# Reshaping an antibody against an archaeal THIF-type domain

The antibody in this story covers a patchwork surface: the exposed side of a short helix, the polar loop that follows it, and neighbouring loops that offer aromatic rings and acidic side chains. That surface belongs to a THIF-type NAD/FAD binding fold domain-containing protein from a Euryarchaeota archaeon. Every structure here is a model, and every effect on binding is computed rather than measured.

Target sequence: MSQLDGYDVVVVAVDRPVARVLVHNNSERWIDLRCGGDGMIALDYQSDSNLVETMTPLDQAPASCQILGSIKAGNVQMGYALAAAHGAQWLVQNLRELSGLPFRPTPARMYSLTFGELEFPEVPELIAGGDE

Starting antibody variable domains: VH: DVQLQESGPSLVKPSQTLSLTCSVTGDLISNYRSSWIRKFPGNRLEYMGFVKVSGYTAYNPSLKSRISITRDTSKNQYYLDLNSVTTEDTATYYCANRQPEYWGQGTLVTVSA VL: DIVLTQSPATLSVTPGNSVSLSCRASQSIEDYLHWYQQKSHESPRLLIKYASTLESGIPSRFSGSGSGTDFTLSINSVETEDFGMYFCQQSFSEMRTFGGGTKLEIK

Here is the predicted structure of the unmutated complex.
């Protein structure tokens, strides 16, 4: 397929849950990058929709990627840099896929520089149309 | 130049399953959300459900127990199955993708004894 | 479930006059509102996306405005080819919903 014109690829790195959900509902190919402290969470359009919903509560307050007081104490955390690197890799591989080139997947993950890869929480049954 | 076309029976008996096929040319169904929409007599549109690029499906709650949307990416086709139809399911059925932005021509399905 | 209420149900107009069609949402949908035209024996055609963005190839006499709960489609100097049904549709929620439609007919 050679029709790459008009494809939208969206990188979401906002701190408001409603804005994330609106991208999820209105874009076909997206990645949702989140960070906190030394860690990151990456979800994308291929992630389990129930997981994405569970991890995006609409009443969640916006939060900074830095832990409160870390900058003042000289303890800057690098979760934001980890999220940015993951997003850049994801973007390059997705653009290669859309161009018909060899590519490698960049899977959704939860990661802490201190603890390594973390398991996503167990997913309750959530489906579109309000079953739960 | 994306084109969608519905195919399937135009007459279905009550209690049977309505099965429709959407054939797509000019783009891959694996690239966009694929939807089914119907228009009742009286010009009311109902969004029936969709399948995302990931394969995740969601259905209008009014149809949830009766509807199934599936796809075959190797044939670039996706499908509607609507079980246990009644005369109230008589409508013009459209397949559509994206927003939806591209729509098929529509196929009238009459449910009649 | 987000309900879209279109008014009026039918609008009679003489070609050359301008009209406005209303769509009201049961809750705020920000600007995630789209407008479609459907002429007899045709498939719906997207006119306006995201409340006010004119779709490519649609005549500039069509325009959209509004946000939140109240939205308007305007047609400046209606032409004979404009008669038909007009629907609004929201994409704020995962499950899209359509308004009940407004029939634009010749007076």
């Amino acid at each position: 397929m050679s029709q790459l014109d008009g494809y939208d690829v969206v990188v979401v790195a906002v701190d408001r849950p409603v804005a994330r959900v609106l991208v999820h509902n209105n874009s076909e190919r997206w990645i949702d990058l989140r960070c906190g402290g030394d860690g990151m969470i990456a979800l994308d359009y291929q992630s389990d929709s129930n997981l994405v919903e569970t991890m995006t509560p609409l009443d969640q307050a916006p939060a900074s990627c830095q832990i409160l007081g870390s900058i003042k104490a000289g303890n800057v955390q690098m979760g934001y840099a980890l999220a940015a690197a993951h997003g850049a890799q994801w973007l390059v591989q997705n653009l290669r896929e859309l161009s018909g080139l060899p590519f490698r997947p960049t899977p959704a993950r939860m990661y802490s520089l201190t603890f390594g890869e973390l398991e996503f929480p167990e997913v309750p049954e959530l489906i579109a149309g309000g079953d739960e | 130049d994306v084109q969608l076309q519905e195919s399937g029976p135009s007459l279905v008996k009550p209690s049977q399953t309505l099965s429709l096929t959407c054939s797509v040319t000019g783009d891959l169904i694996s690239n966009y959300r694929s939807s089914w929409i119907r228009k009742f007599p009286g010009n009311r549109l109902e969004y029936m459900g969709f399948v995302k690029v990931s394969g995740y499906t969601a259905y209008n709650p009014s149809l949830k127990s009766r509807i199934s949307i599936t796809r075959d990416t190797s044939k670039n086709q996706y499908y509607l199955d609507l079980n246990s139809v009644t005369t109230e399911d008589t409508a013009t059925y459209y397949c559509a993708n994206r927003q939806p932005e591209y729509w098929g021509q529509g196929t009238l399905v009459t449910v009649s004894a | 479930d987000i309900v879209l209420t279109q008014s009026p149900a039918t609008l009679s107009v003489t070609p050359g006059n301008s009209v406005s069609l209303s769509c009201r949402a049961s809750q705020s949908i920000e600007d995630y509102l789209h407008w479609y035209q459907q002429k007899s024996h045709e498939s719906p055609r997207l006119l306006i996306k995201y409340a006010s963005t004119l779709e490519s190839g649609i005549p500039s006499r069509f325009s959209g405005s509004g946000s939140g709960t109240d939205f308007t489609l305007s047609i400046n100097s209606v032409e004979t080819e404009d008669f038909g049904m007009y629907f609004c549709q929201q994409s704020f929620s995962e499950m899209r919903t359509f308004g009940g439609g407004t029939k634009l007919e010749i007076k």

Numbering runs sequentially along each chain and follows no antibody scheme. At the outset, the heavy chain lies against target Tyr7, Glu28 and the stretch from Tyr45 to Ser49, while the light chain meets target Leu22, Asn25 and Asn26. Each candidate makes one or two swaps in the best design so far, the incumbent, and is compared with it.

## Threonine for heavy-chain Gln99, phenylalanine for light-chain Tyr32

We begin with threonine in place of heavy-chain Gln99, which only grazes target Asn26, and phenylalanine in place of light-chain Tyr32, which rests against target Leu22 and Asn26.

The pair makes a poorer predicted binder, so the starting design stays. The model finds no dependable placement for this candidate, leaving no contacts to read and no way to divide the blame.

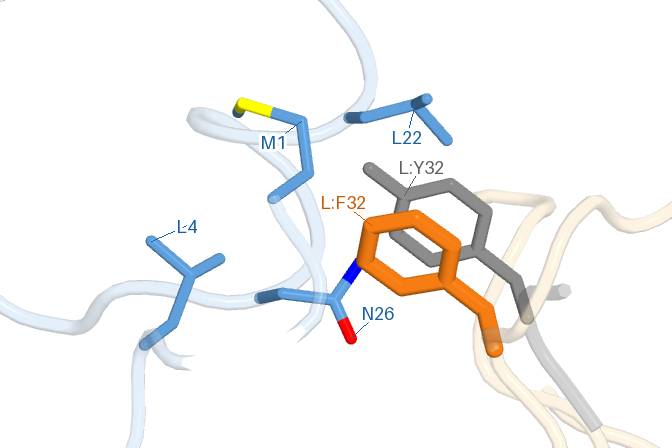
Phenylalanine in place of light-chain Tyr32 near target Leu22 and Asn26, with the old side chain gray, the new one orange and target residues blue. Here and below, any dashes link polar atoms that lie close in one sampled model; the description keeps to bonds found in a majority of the models.

## Phenylalanine for heavy-chain Asn31, tryptophan for heavy-chain Tyr59

This candidate has phenylalanine in place of heavy-chain Asn31 and tryptophan in place of heavy-chain Tyr59. Asn31 lies against target Tyr7 and hydrogen bonds to it, while Tyr59 has no consistent partner.

Predicted binding is much weaker, and both swaps are dropped. The docking is too uncertain to interpret, though a phenyl ring cannot supply the side-chain hydrogen bonds that an amide can.

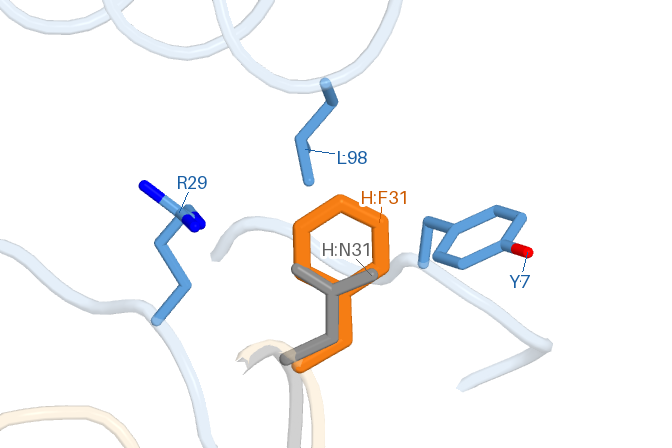
Phenylalanine in place of heavy-chain Asn31, with target Tyr7, Arg29 and Leu98.

## Tryptophan alone for heavy-chain Tyr59

Here the only swap is tryptophan in place of heavy-chain Tyr59, the CDR-H2 residue with no steady hold on the target.

Predicted binding is essentially unchanged, and the incumbent stays. The larger ring reaches target Ala128 and Gly129, near the end of the chain, but seems to gain little there. Since tryptophan alone is harmless, the previous loss probably comes from Phe31 or from the combination.

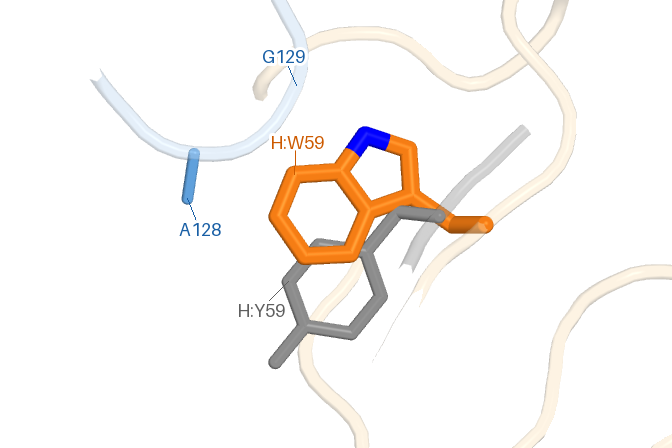
Tryptophan in place of heavy-chain Tyr59, with target Ala128 and Gly129.

## Asparagine for light-chain Arg96

In CDR-L3, light-chain Arg96 hydrogen bonds to the backbone of target Asn25. The candidate puts asparagine in place of that arginine.

It is a far poorer predicted binder and is set aside. No reliable pose emerges. Asparagine is much shorter and uncharged, so it likely cannot reach the backbone oxygen that arginine holds.

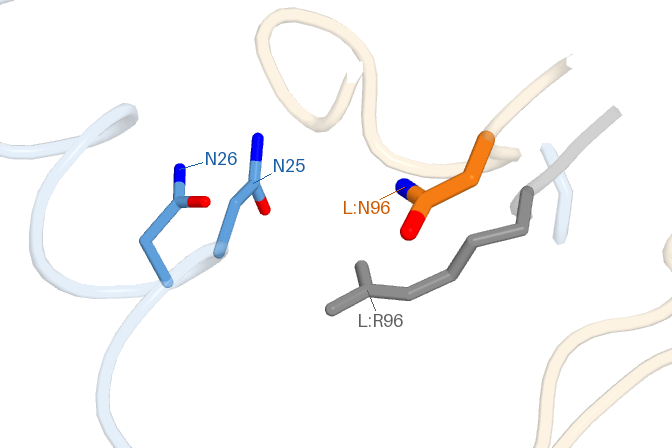
Asparagine in place of light-chain Arg96, with target Asn25 and Asn26.

## Arginine for heavy-chain Asn31, phenylalanine for heavy-chain Tyr56

Now comes arginine in place of heavy-chain Asn31, the partner of target Tyr7, together with phenylalanine in place of heavy-chain Tyr56, which leans on target Ser49.

This candidate is predicted to bind more tightly and becomes the incumbent. The antibody shifts: Arg31 lies against Tyr7 without the old hydrogen bond, and Phe56 moves onto target Ser47 and Asp48. Heavy-chain Arg33 gains packing and a salt bridge with target Glu28, heavy-chain Tyr32 bonds to the backbone of target Gly6, and heavy-chain Ser54 loosens from target Gln46. The new charge pair may explain the gain, but neither swap can claim it alone.

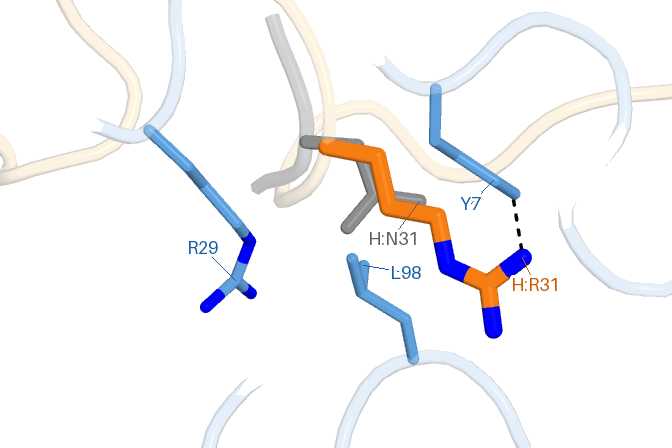
Arginine in place of heavy-chain Asn31, with target Tyr7, Arg29 and Leu98.

## Tyrosine for heavy-chain Phe56, phenylalanine for light-chain Tyr32

One swap restores tyrosine in place of heavy-chain Phe56, which covers target Ser47 and Asp48. The other puts phenylalanine in place of light-chain Tyr32, against target Leu22 and Asn26.

The result is a poorer predicted binder, and the incumbent holds. Phe32 keeps both neighbours, but Tyr56 returns to target Ser49 and the pose moves. Heavy-chain Ser54 regains target Gln46, while heavy-chain Arg33 and Val53 stop packing against target Glu28 and the Gly6 bond disappears. This partial reversal suggests that position 56 helps set the pose, though either swap could cause the loss.

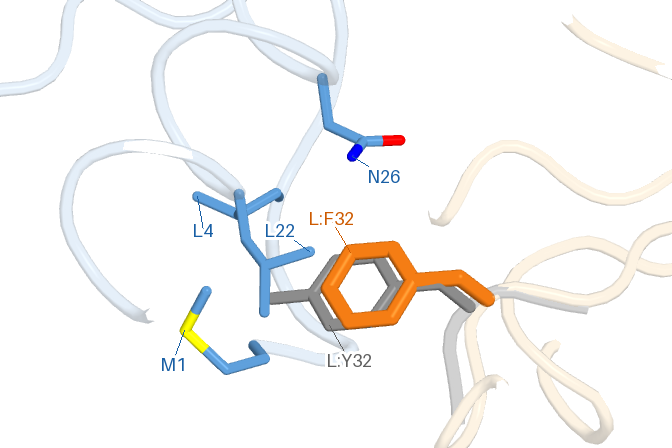
Phenylalanine in place of light-chain Tyr32, with target Met1, Leu4, Leu22 and Asn26.

## Arginine for heavy-chain Ser54, lysine for light-chain Arg96

This pairing puts arginine in place of heavy-chain Ser54, which skims target Tyr45 and Gln46, and lysine in place of light-chain Arg96, the donor to the target Asn25 backbone.

The candidate is predicted to bind far more weakly and is discarded, with no trustworthy pose. Lysine keeps the charge but lacks arginine's flat, multi-donor tip, which would fit the earlier loss with asparagine. Crowding by Arg54 is also possible.

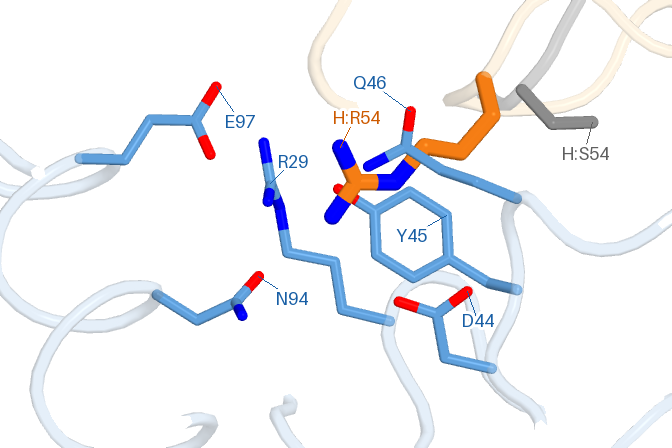
Arginine in place of heavy-chain Ser54, laid onto the earlier design's pose, with target residues including Arg29, Asp44, Tyr45 and Gln46.

## Lysine for heavy-chain Glu101

Heavy-chain Glu101 sits in CDR-H3 and makes no lasting contact with the target. Lysine in place of Glu101 reverses its charge.

This is a better predicted binder, and it takes over as incumbent. Lys101 has no steady partner either. Elsewhere, heavy-chain Arg31 picks up target Leu98 and heavy-chain Tyr32 loses its bond to target Gly6. These contacts do not really explain the gain. The target has more acidic than basic residues, so a longer-range charge effect is one possibility.

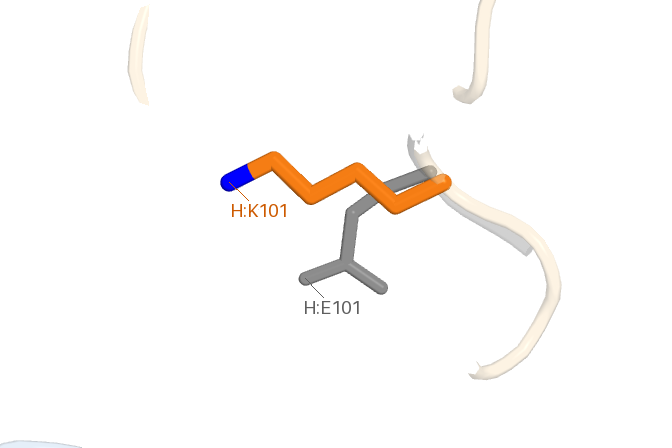
Lysine in place of heavy-chain Glu101, with no target residue close enough to draw.

## Phenylalanine for light-chain Tyr32, aspartate for light-chain Ser93

Phenylalanine in place of light-chain Tyr32, the neighbour of target Leu22 and Asn26, is now paired with aspartate in place of light-chain Ser93, which brushes target Asn25.

Predicted binding drops sharply, and neither swap is kept. Phe32 adds target Met1 to its contacts, while Asp93 still only brushes Asn25. The pose shifts so that light-chain Asp31 and Tyr50 meet target Ser2, and light-chain Lys49 pairs with target Asp5. Meanwhile heavy-chain Arg31 and Tyr32 lose contacts with target Tyr7, and heavy-chain Arg33 loses its bond to the target Ser27 backbone. The target's N-terminus appears to be a poor trade for that heavy-chain grip.

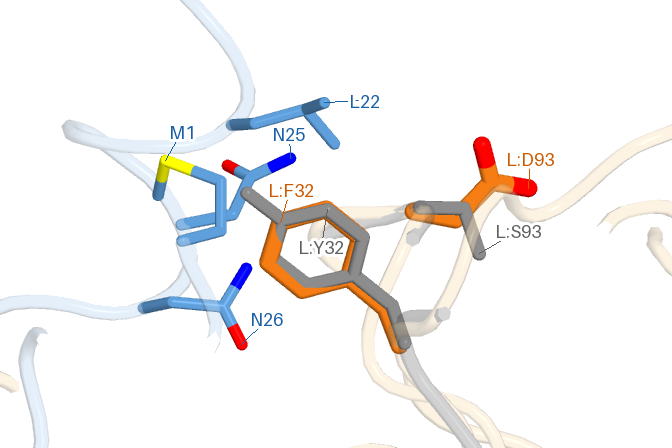
Phenylalanine in place of light-chain Tyr32 and aspartate in place of light-chain Ser93, with target Met1, Leu22, Asn25 and Asn26.

## Phenylalanine for heavy-chain Tyr32, glutamine for heavy-chain Ser54

The heavy chain has its own Tyr32, which packs against target Tyr7. This candidate carries phenylalanine in place of that tyrosine and glutamine in place of heavy-chain Ser54, at the fringe of target Tyr45 and Gln46.

It is predicted to bind more weakly, so the incumbent remains. Gln54 makes fuller contact with Tyr45 and Gln46, but Phe32 leaves Tyr7 and just grazes target Glu28. In the shifted pose, heavy-chain Arg31 loses its backbone bond to Tyr7, and heavy-chain Arg33 loses its Ser27 bond and its packing on Glu28. Tyrosine's hydroxyl may help seat CDR-H1, although Gln54 could also be displacing it.

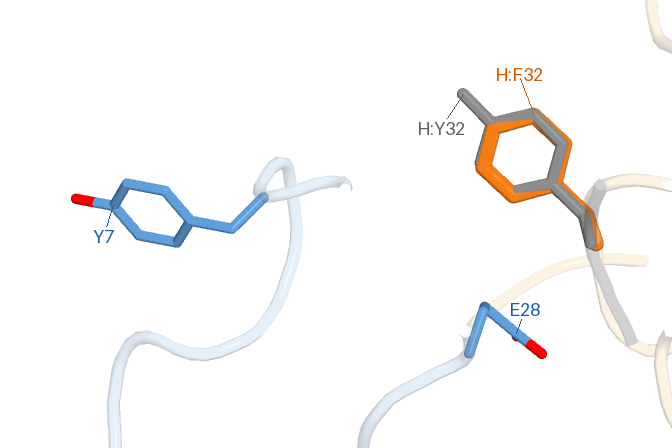
Phenylalanine in place of heavy-chain Tyr32, with target Tyr7 and Glu28.

## Tyrosine for heavy-chain Lys52

Heavy-chain Lys52 reaches from CDR-H2 to hydrogen bond with target Ser49. The single swap is tyrosine in place of Lys52.

A much poorer predicted binder results, and lysine stays. The ring makes only glancing contact with target His24 and Asn25, and the Ser49 bond is gone. Heavy-chain Arg31 exchanges its backbone bond to target Tyr7 for another hydrogen bond to that residue, and heavy-chain Tyr32 recovers target Gly6. Neither compensates, suggesting that this spot suits a flexible, positively charged donor.

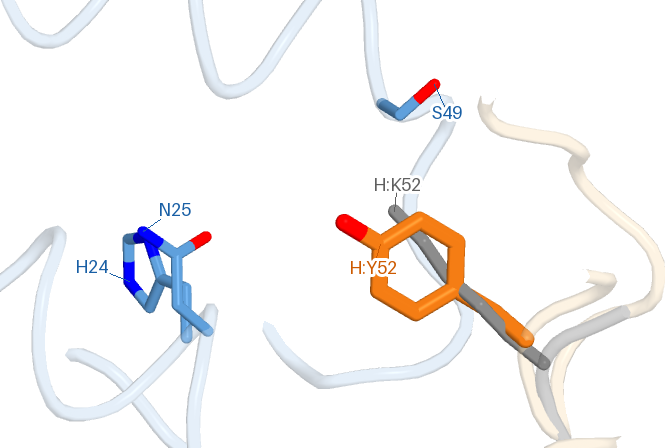
Tyrosine in place of heavy-chain Lys52, with target His24, Asn25 and Ser49.

## Proline for light-chain Ser93

This candidate has proline in place of light-chain Ser93, the CDR-L3 residue in light contact with target Asn25.

The prediction is for far weaker binding, and the swap is dropped. Proline nestles against target Val21 and Leu22, and heavy-chain Ser54 gains target Tyr45, while heavy-chain Arg33 stops packing against target Glu28. That hardly accounts for so large a loss. Proline restricts the backbone and may strain a loop whose neighbouring residues bond to the target.

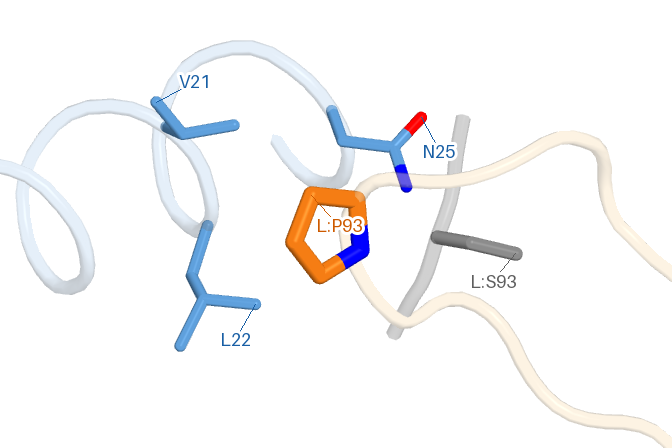
Proline in place of light-chain Ser93, with target Val21, Leu22 and Asn25.

## Isoleucine for heavy-chain Val53 and light-chain Tyr32

Here we have isoleucine in place of heavy-chain Val53, which sits against target Glu28 and Tyr45, and isoleucine in place of light-chain Tyr32, against target Leu22 and Asn26.

Together they give a better predicted binder and a new incumbent. Ile53 keeps both partners and, one carbon larger, also reaches target Arg29. Ile32 gives up Asn26 but retains Leu22, a natural match for an aliphatic side chain. Heavy-chain Arg33 loses a bond to the target Asn25 backbone. A snugger nonpolar fit is a plausible reason for the gain, though the two contributions cannot be separated.

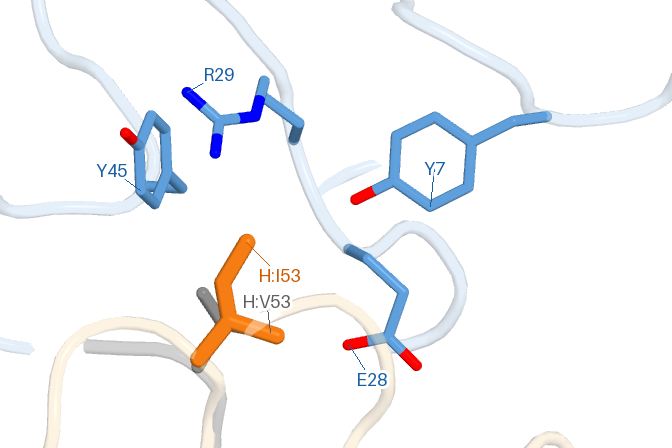
Isoleucine in place of heavy-chain Val53, with target Tyr7, Glu28, Arg29 and Tyr45.

## Glutamine for heavy-chain Tyr32, serine for heavy-chain Thr57

This candidate puts glutamine in place of heavy-chain Tyr32, which packs against target Tyr7, and serine in place of heavy-chain Thr57, which just reaches target Gly129.

It is predicted to bind much more weakly, and the incumbent stands. Gln32 merely skims target Gly6 and Glu28, and Ser57 has no steady contact. Heavy-chain Arg31 and Arg33 again lose their bonds to target Tyr7 and Ser27. The same losses accompany phenylalanine at this position, which suggests that tyrosine supports the loop, though neither replacement is tested alone.

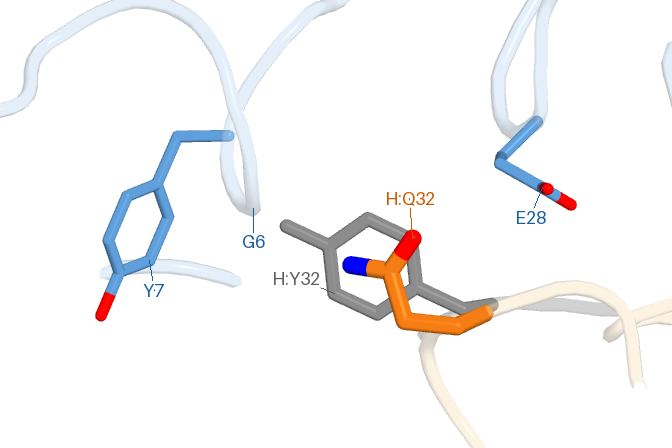
Glutamine in place of heavy-chain Tyr32, with target Gly6, Tyr7 and Glu28.

## The best design and what this target wants

The overall best is the candidate with the two isoleucines. It carries heavy-chain Arg31, Ile53, Phe56 and Lys101, plus light-chain Ile32. It is a far better predicted binder than the start, with a modelled interface of moderate confidence.

Final sequence: VH: DVQLQESGPSLVKPSQTLSLTCSVTGDLISRYRSSWIRKFPGNRLEYMGFVKISGFTAYNPSLKSRISITRDTSKNQYYLDLNSVTTEDTATYYCANRQPKYWGQGTLVTVSA VL: DIVLTQSPATLSVTPGNSVSLSCRASQSIEDILHWYQQKSHESPRLLIKYASTLESGIPSRFSGSGSGTDFTLSINSVETEDFGMYFCQQSFSEMRTFGGGTKLEIK

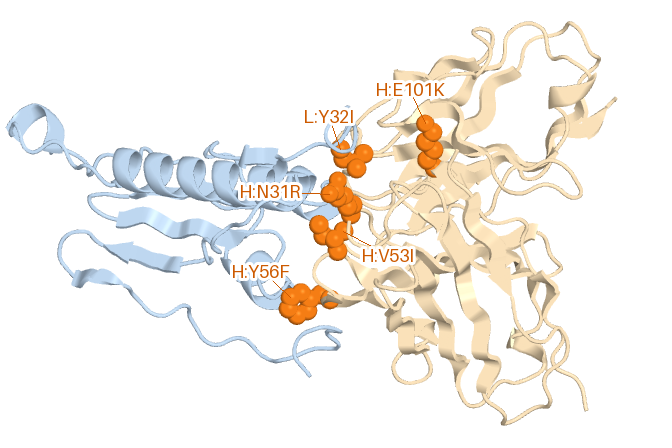
The whole final complex, with the target pale blue, the binder pale orange and the side chains that differ from the start as orange spheres.

On the heavy chain, the predictions favor arginine at 31 against target Tyr7 and Leu98, tyrosine at 32 against Tyr7, and arginine at 33 to bond with the target Ser27 backbone and pair with Glu28. They favor lysine at 52 for target Ser49, and lysine over glutamate at 101. Isoleucine at 53, by target Glu28, Arg29 and Tyr45, and phenylalanine at 56, by target Asp48, also fit, although each arrives with a second swap.

On the light chain, the favored design sets isoleucine at 32 against target Leu22. Ser91, Phe92 and Arg96 hydrogen bond to target Asn25 and Asn26, and Glu94 to target Ser49, with position 96 appearing to need arginine's reach.

The predictions argue against tyrosine at heavy-chain 52, and against asparagine at light-chain 96 or proline at light-chain 93. Less directly, they disfavor phenylalanine at heavy-chain 31 or light-chain 32, and replacing heavy-chain Tyr32. Extra contacts at the edges appear to offer little, especially when they cost the hold on target Tyr7 and the stretch from Asn25 to Glu28.